# Tuning a nanobody against a response regulator receiver domain

The target, a response regulator receiver domain-containing protein from Neisseriales: MSKQVLIVDDSRVSRMLARAYLEESRPDWQFFEASCGEDAIALVQKEAIELVTLDVNMPGMSGLAAGEQILRLRPKAQVVVLSANVQSSVRQRAESLGMQFLQKPITESTIARLLELVEGT

The starting nanobody: QLQLVESGGGLVQAGGSMRLSCAASGSIDFVLIGWHRQAPGKQRELVAAIVLRTIWYDDSVKGRFTISRDNTKNTVYLQMNSLKVEDTAVYYCARIPAENPEETYWGQGTQVTVSS

Structure prediction before any mutation:
Amino acid sequence: MSKQVLIVDDSRVSRMLARAYLEESRPDWQFFEASCGEDAIALVQKEAIELVTLDVNMPGMSGLAAGEQILRLRPKAQVVVLSANVQSSVRQRAESLGMQFLQKPITESTIARLLELVEGT
Amino acid sequence: QLQLVESGGGLVQAGGSMRLSCAASGSIDFVLIGWHRQAPGKQRELVAAIVLRTIWYDDSVKGRFTISRDNTKNTVYLQMNSLKVEDTAVYYCARIPAENPEETYWGQGTQVTVSS
Repeated sequence: MSKQVLIVDDSRVSRMLARAYLEESRPDWQFFEASCGEDAIALVQKEAIELVTLDVNMPGMSGLAAGEQILRLRPKAQVVVLSANVQSSVRQRAESLGMQFLQKPITESTIARLLELVEGT
Repeated sequence: QLQLVESGGGLVQAGGSMRLSCAASGSIDFVLIGWHRQAPGKQRELVAAIVLRTIWYDDSVKGRFTISRDNTKNTVYLQMNSLKVEDTAVYYCARIPAENPEETYWGQGTQVTVSS
């Protein structure tokens, strides 16, 4: 099924990698990008976003704070946070807020795991 | 690891065109490669990047530069059109690590000089 996907990361490189892998695997998906949490929230209000990938560590609003607001605006959206931080507390907090969690770096295997999470539910 | 070698620079008049090449020692299929430039007295800046079919351009070169790749030759190209004097710089291609951009390896680069 086609999806409307928002990729949120302050790193242009990270957004390019995530988009490239996802487009290669799901060429019928539509992609939007944001470089900060505030822009991500604005996009979610404007577009019918179904999947959000969020970097946890961003300047300004954290990915967890952004994800929480996005879920309030779009309760049916899936939010997957990406973090280089492997501490169980970050994962547990994301999951308690209704988000799924994946560890960076963004690789082919990370994106394959993301697809399993969002399509296997 | 992956070796990247720049070539194709030289002297060109303003308004002219030049094509740079970035030859890789191995597969570039899932490798994010960027063209960067460093003008005299300035910091190195990313001007274009490519991975698979995903491309990005800095606003200063958008519409004038085109990045492309040939996977059969493991080569990335930068086609530079409508060149301006301010495009004068040493141009570098490099693999850009997603999580640690400071780990980027820099080669010798290729000089591009745009004369008025």

The site is mostly helical. Target residues Val13, Met16, Leu17, Ala20 and Tyr21 form a largely hydrophobic patch, accompanied by charged Arg12, Arg19, Glu23, Glu24 and Glu108 and a loop running from Pro105 to Thr107.

Each trial makes one or two swaps in the working design, the best nanobody so far. All structures and changes in binding are computed, with none measured experimentally. Numbering is sequential along each chain rather than following an antibody scheme.

## Trial 1: A49R

Binder Ala49, in CDR2, rests against target Met16. Swapping it for arginine is predicted to destabilize the complex severely, and no reliable pose emerges. A long, charged side chain probably cannot fit here, and alanine stays.

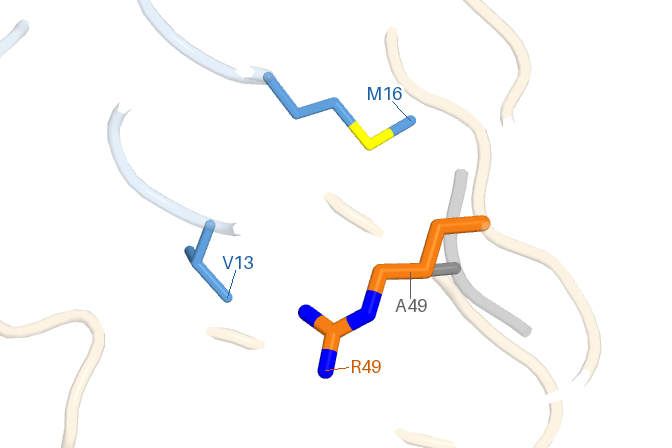
A49R beside target Val13 and Met16, with the old side chain gray, the new one orange and target residues blue. Dashes in these pictures mark polar contacts in a single prediction; a bond that most other predictions lack is treated as absent in the text.

## Trial 2: P97A/A98L

In CDR3, Pro97 grazes target Val13, while Ala98 grazes Val13 and Leu17. Predicted affinity decreases, so the pair is dropped. Leu98 meets target Val13 and Ser14, but binder Leu32 loses target Met16. Added bulk or lost proline rigidity could be responsible.

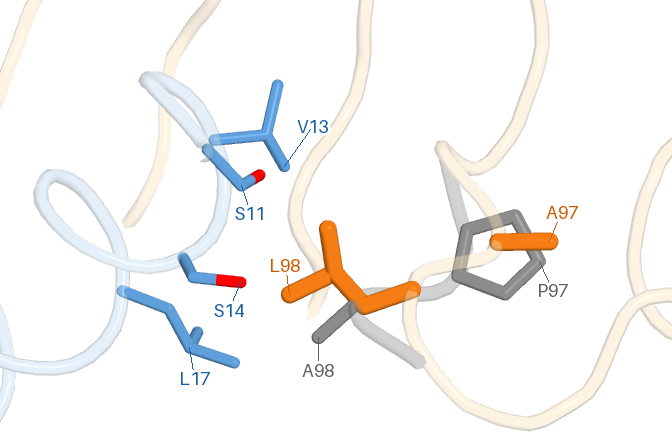
P97A/A98L with target Ser11, Val13, Ser14 and Leu17.

## Trial 3: L32S

Leu32, in CDR1, nestles among target Val13, Met16 and Leu17. With serine, the nanobody is predicted to bind far more weakly and has no dependable pose. A small polar residue likely leaves this patch uncovered. Leucine stays.

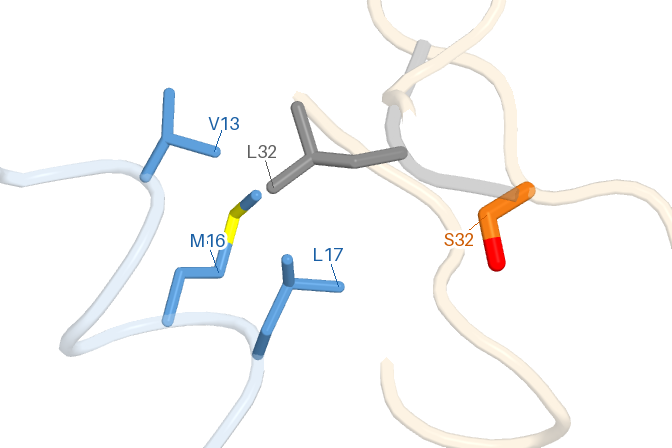
L32S with target Val13, Met16 and Leu17.

## Trial 4: R53N/W56Q

In CDR2, Arg53 forms a salt bridge with target Glu24, and Trp56 lies against target Arg12 and Met16. The swaps are predicted to destabilize the complex and are discarded. Asn53 loses the bridge, while Gln56 keeps both partners with a smaller surface. Either change could explain the cost.

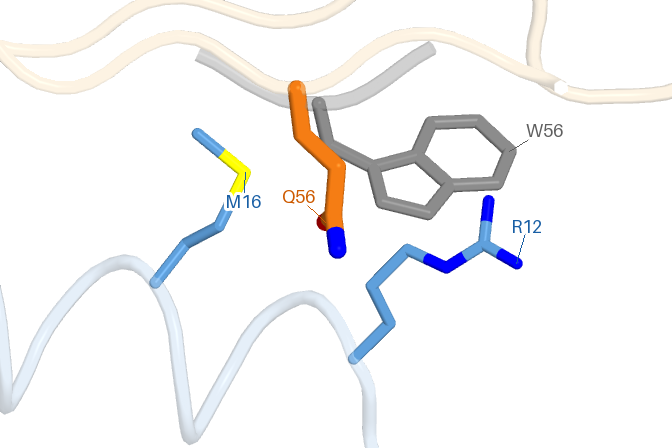
W56Q with target Arg12 and Met16.

## Trial 5: A98N

Binder Ala98 only brushes target Val13 and Leu17. Asparagine leaves predicted affinity about the same and is not adopted. It sits closer against both and hydrogen-bonds to target Ser14, gains perhaps offset by stripping water from its amide.

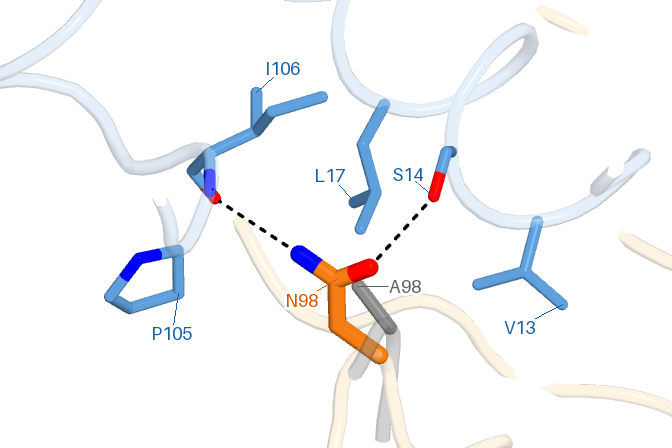
A98N with target Val13, Ser14, Leu17, Pro105 and Ile106.

## Trial 6: I96R

Ile96, in CDR3, contacts target Val13. Arginine is predicted to stabilize the complex and enters the working design. It still contacts Val13, but binder Phe30 gains a backbone hydrogen bond to target Tyr21. Binder Leu52 also reaches Tyr21, and binder Glu99 meets target Lys104. The benefit may therefore come from how the surrounding loops settle.

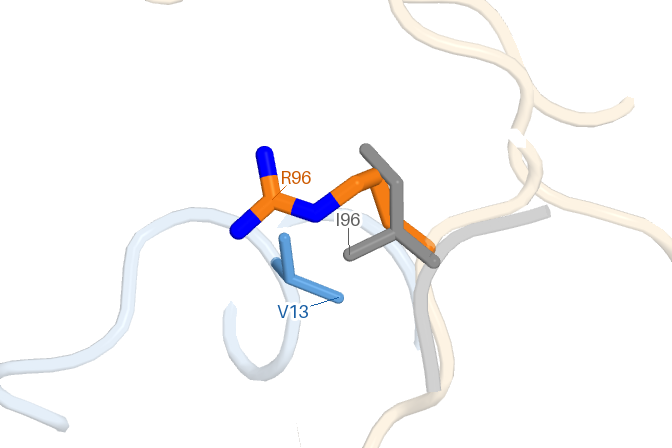
I96R with target Val13.

## Trial 7: L32Y

Tyrosine replaces binder Leu32, which spans target Val13, Met16 and Leu17. The variant is predicted to bind more weakly and is set aside. Tyr32 misses Leu17, binder Phe30 loses its hydrogen bond, and binder Glu99 loses its salt bridge to target Lys104. The larger ring may shift the fit.

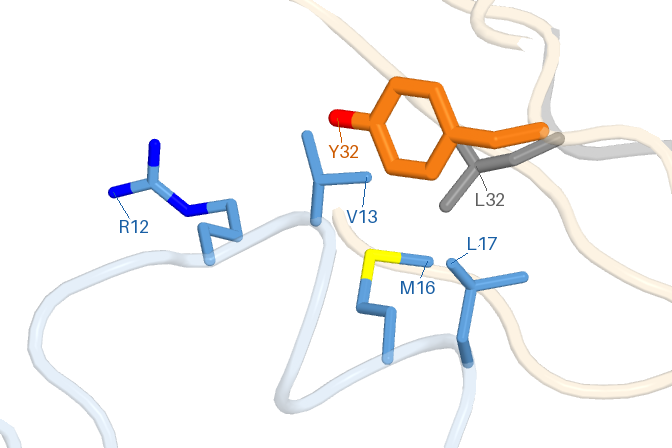
L32Y with target Arg12, Val13, Met16 and Leu17.

## Trial 8: V51L/E99D

Binder Val51 covers target Met16 and Ala20, while binder Glu99 pairs with target Lys104 and touches Pro105. Predicted affinity decreases, and neither swap is kept. Leu51 trades Met16 for target Leu17, and the shorter Asp99 hardly reaches its partners. Altered packing or the broken salt bridge could account for this.

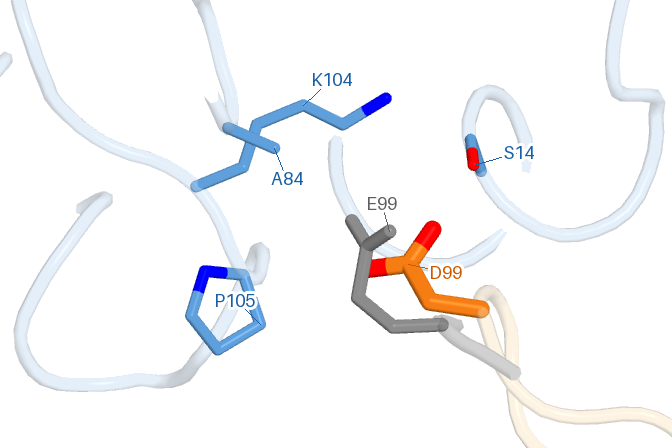
E99D with target Ser14, Ala84, Lys104 and Pro105.

## Trial 9: T54V

Thr54, in CDR2, sits on target Met16 and Ala20 and hydrogen-bonds to target Glu23. With valine, predicted affinity increases, and the swap is carried forward. Val54 gives up the bond and contacts target Met16, Arg19 and Ala20. A methyl replacing the hydroxyl probably suits this mostly nonpolar spot.

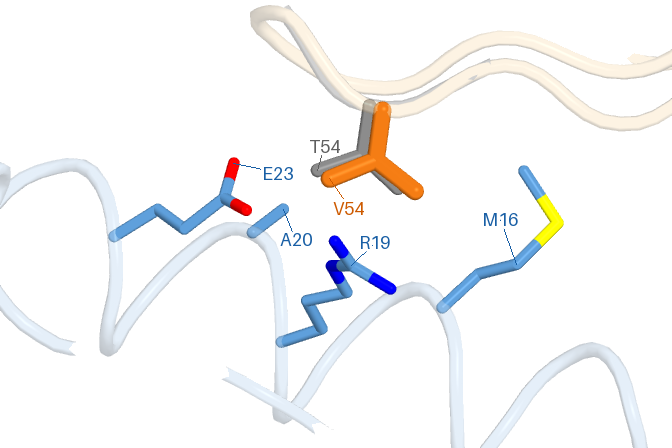
T54V with target Met16, Arg19, Ala20 and Glu23.

## Trial 10: A49Y/R96F

Binder Ala49 and Arg96 touch target Met16 and Val13, respectively. Making both aromatic is predicted to destabilize the complex greatly, so both revert. Tyr49 reaches Val13 as well as Met16, but Phe96 has no lasting contact. Crowding at 49 is plausible, though it cannot be separated from losing arginine.

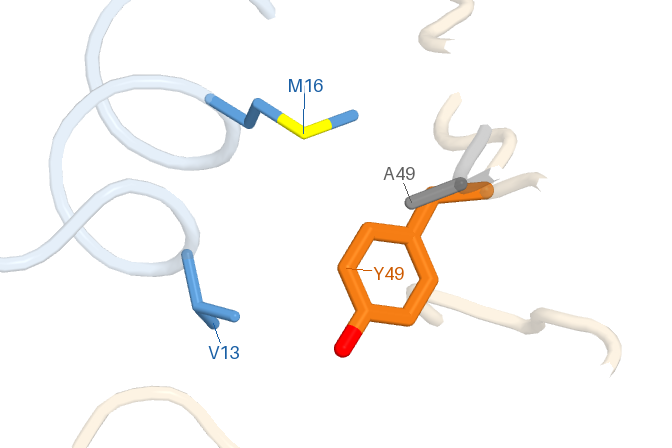
A49Y with target Val13 and Met16.

## Trial 11: F30N/L32D

In CDR1, Phe30 engages target Tyr21 and Glu108, and Leu32 covers target Val13, Met16 and Leu17. Predicted affinity decreases sharply, and the pair is rejected. With no trustworthy pose, the cause is uncertain, but losing hydrophobic surface fits the earlier serine result.

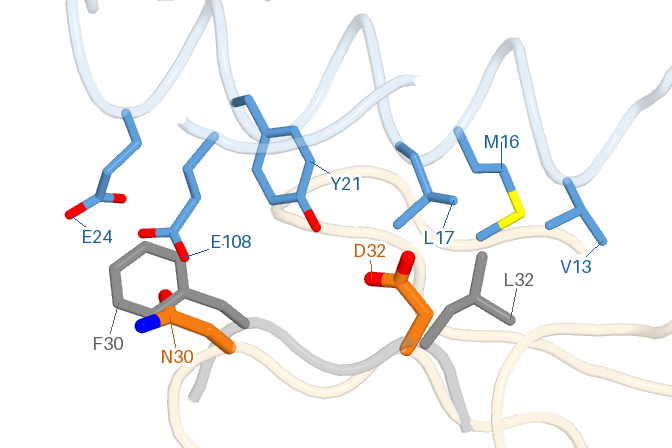
F30N/L32D laid onto the earlier design's pose, with target Val13, Met16, Leu17, Tyr21, Glu24 and Glu108.

## Trial 12: T104V

The binder's Thr104, in CDR3, has no consistent contact with the target. The valine variant is predicted to bind more weakly and is dropped. Val104 makes no steady contact either, yet binder Glu99 leaves target Lys104 and Pro105, while binder Pro101 meets target Leu17 and Pro105. This suggests an indirect effect through loop shape.

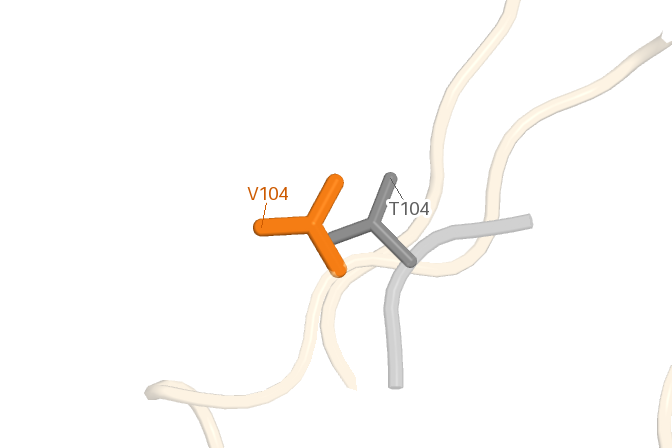
T104V, with no target residue close enough to draw.

## Trial 13: R96I

Binder Arg96, against target Val13, returns to isoleucine. Predicted affinity decreases, so arginine stays. Ile96 still touches Val13, but binder Phe30 loses its bond to target Tyr21 and trades target Glu108 for Glu24. Again, arginine appears to act through other parts of the interface.

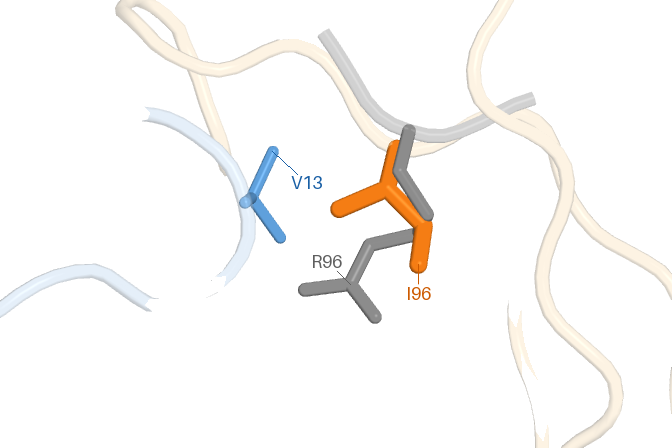
R96I with target Val13.

## Trial 14: L32Y

With Val54 now present, tyrosine again replaces binder Leu32 over target Val13, Met16 and Leu17. Predicted affinity is essentially unchanged, and leucine remains. Tyr32 misses Leu17 and binder Phe30 loses its hydrogen bond, but new Phe30 contacts with target Ala20 and Glu24 may compensate.

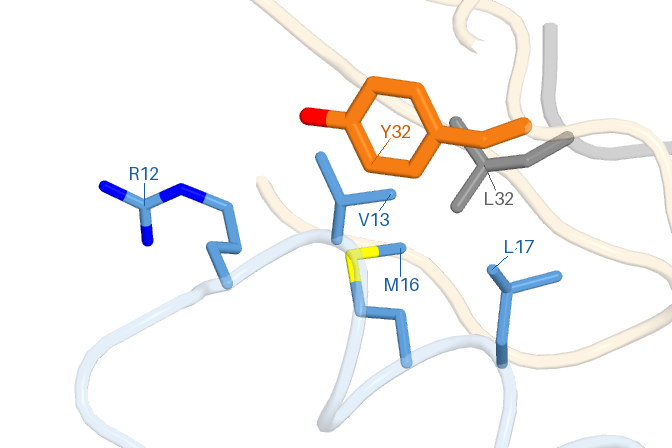
L32Y with target Arg12, Val13, Met16 and Leu17.

## Trial 15: E102D

Glu102, in CDR3, has no steady partner on the target. With aspartate, the nanobody is predicted to bind about as tightly, and the swap is not kept. Asp102 also lacks a partner and preserves the charge, which probably explains the indifference.

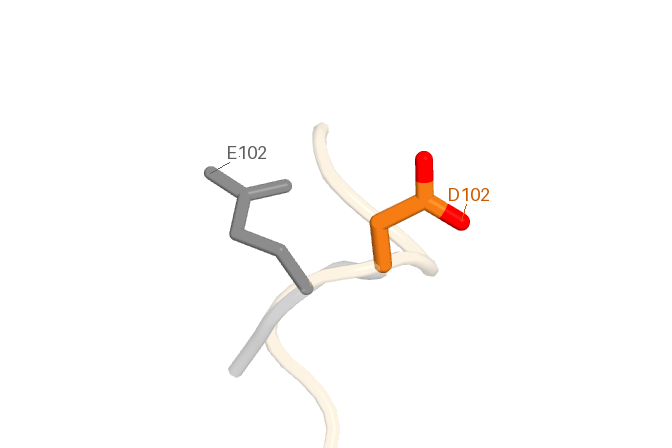
E102D, with no target residue near enough to show.

## Trial 16: E99W

Binder Glu99 touches target Pro105 and forms a salt bridge with target Lys104. Tryptophan is predicted to destabilize the complex strongly and is rejected. Trp99 merely skims Pro105, apparently sacrificing the charge pair without finding a home for its ring.

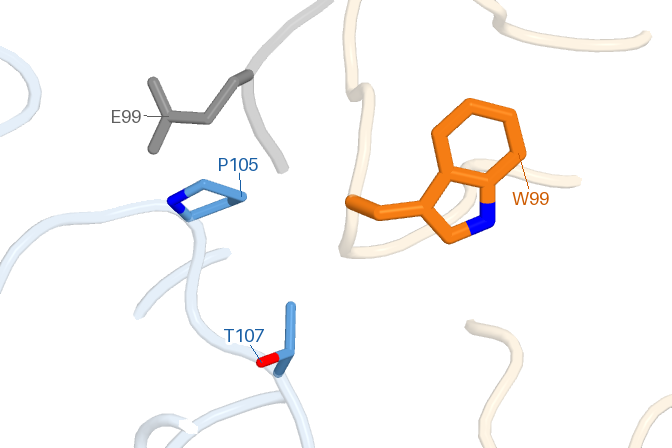
E99W with target Pro105 and Thr107, the old binder laid onto the new pose.

## Trial 17: V54T/R96L

Binder Val54 lies on target Met16, Arg19 and Ala20, and binder Arg96 on target Val13. Predicted affinity decreases steeply, so the working design stands. Thr54 keeps those neighbors and regains the bond to target Glu23. Leu96 retains Val13, but binder Phe30 loses target Glu108 and its bond to Tyr21. Earlier single swaps suggest that both changes contribute.

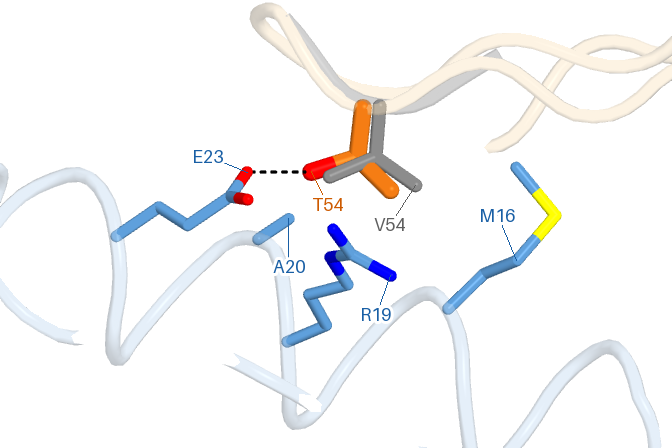
V54T with target Met16, Arg19, Ala20 and Glu23.

## Trial 18: L32Y/E103V

Binder Leu32 contacts target Val13, Met16 and Leu17, while Glu103 in CDR3 has no stable contact. Together, the swaps are predicted to stabilize the complex, and both are kept.

Tyr32 now holds all three partners, and binder Phe30 keeps its hydrogen bond while adding target Glu24. Val103 makes no steady contact, but binder Pro101 settles on target Leu17 and Pro105 as binder Glu99 disengages. Since tyrosine alone is neutral in this background, Val103 probably helps, by itself or together with it. A similar CDR3 shift accompanies the loss with T104V, so that shift alone cannot explain the gain.

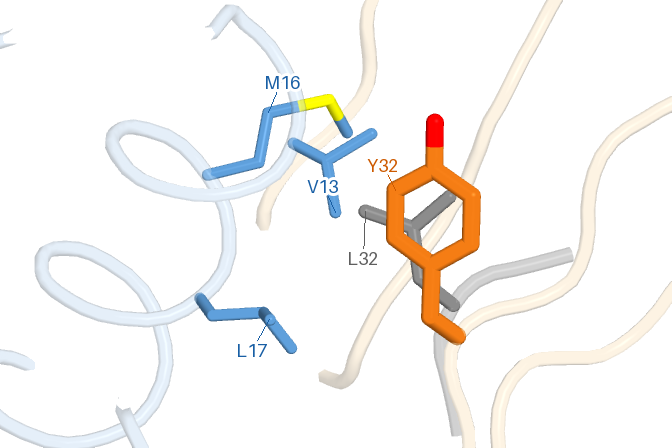
L32Y with target Val13, Met16 and Leu17.

## The final design: L32Y/T54V/I96R/E103V

The best design overall: QLQLVESGGGLVQAGGSMRLSCAASGSIDFVYIGWHRQAPGKQRELVAAIVLRVIWYDDSVKGRFTISRDNTKNTVYLQMNSLKVEDTAVYYCARRPAENPEVTYWGQGTQVTVSS

It is predicted to bind far more tightly than the starting nanobody, and its interface is modelled with confidence.

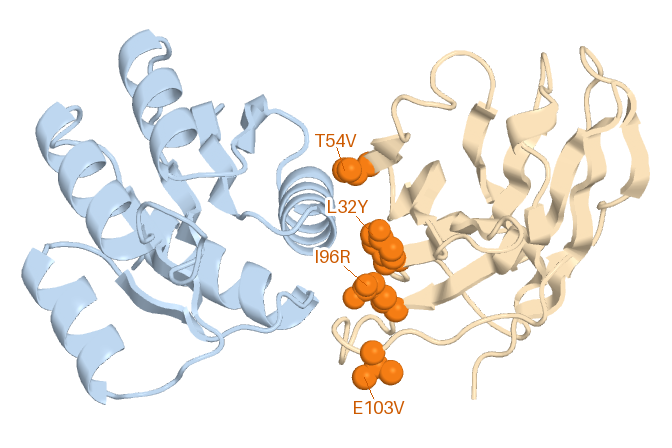
The final complex, with the target pale blue, the binder pale orange and the side chains of L32Y/T54V/I96R/E103V as orange spheres.

## What this target wants

The predictions favor hydrophobic coverage of the target helix from Val13 to Tyr21. In CDR1, that means Phe30 against target Tyr21 and a substantial side chain at 32: leucine, or tyrosine when paired with Val103. In CDR2, small Ala49, compact Val51 and Val54, and broad Trp56 surround target Met16, while binder Leu52 covers target Ala20 and Tyr21. At binder position 54, nonpolar packing is favored over a hydrogen bond.

In CDR3, the predictions prefer arginine to isoleucine at 96, seemingly for its effect on other contacts. The target's Pro105 loop can be met by binder Glu99 or, as in the final design, by binder Pro101 and Glu102. Even residues without contacts appear to influence that arrangement.

The predictions argue against small polar or acidic residues at binder position 32, bulky ones at 49 and tryptophan at 99. Replacing binder Arg53 and Trp56 together with smaller polar side chains is also disfavored.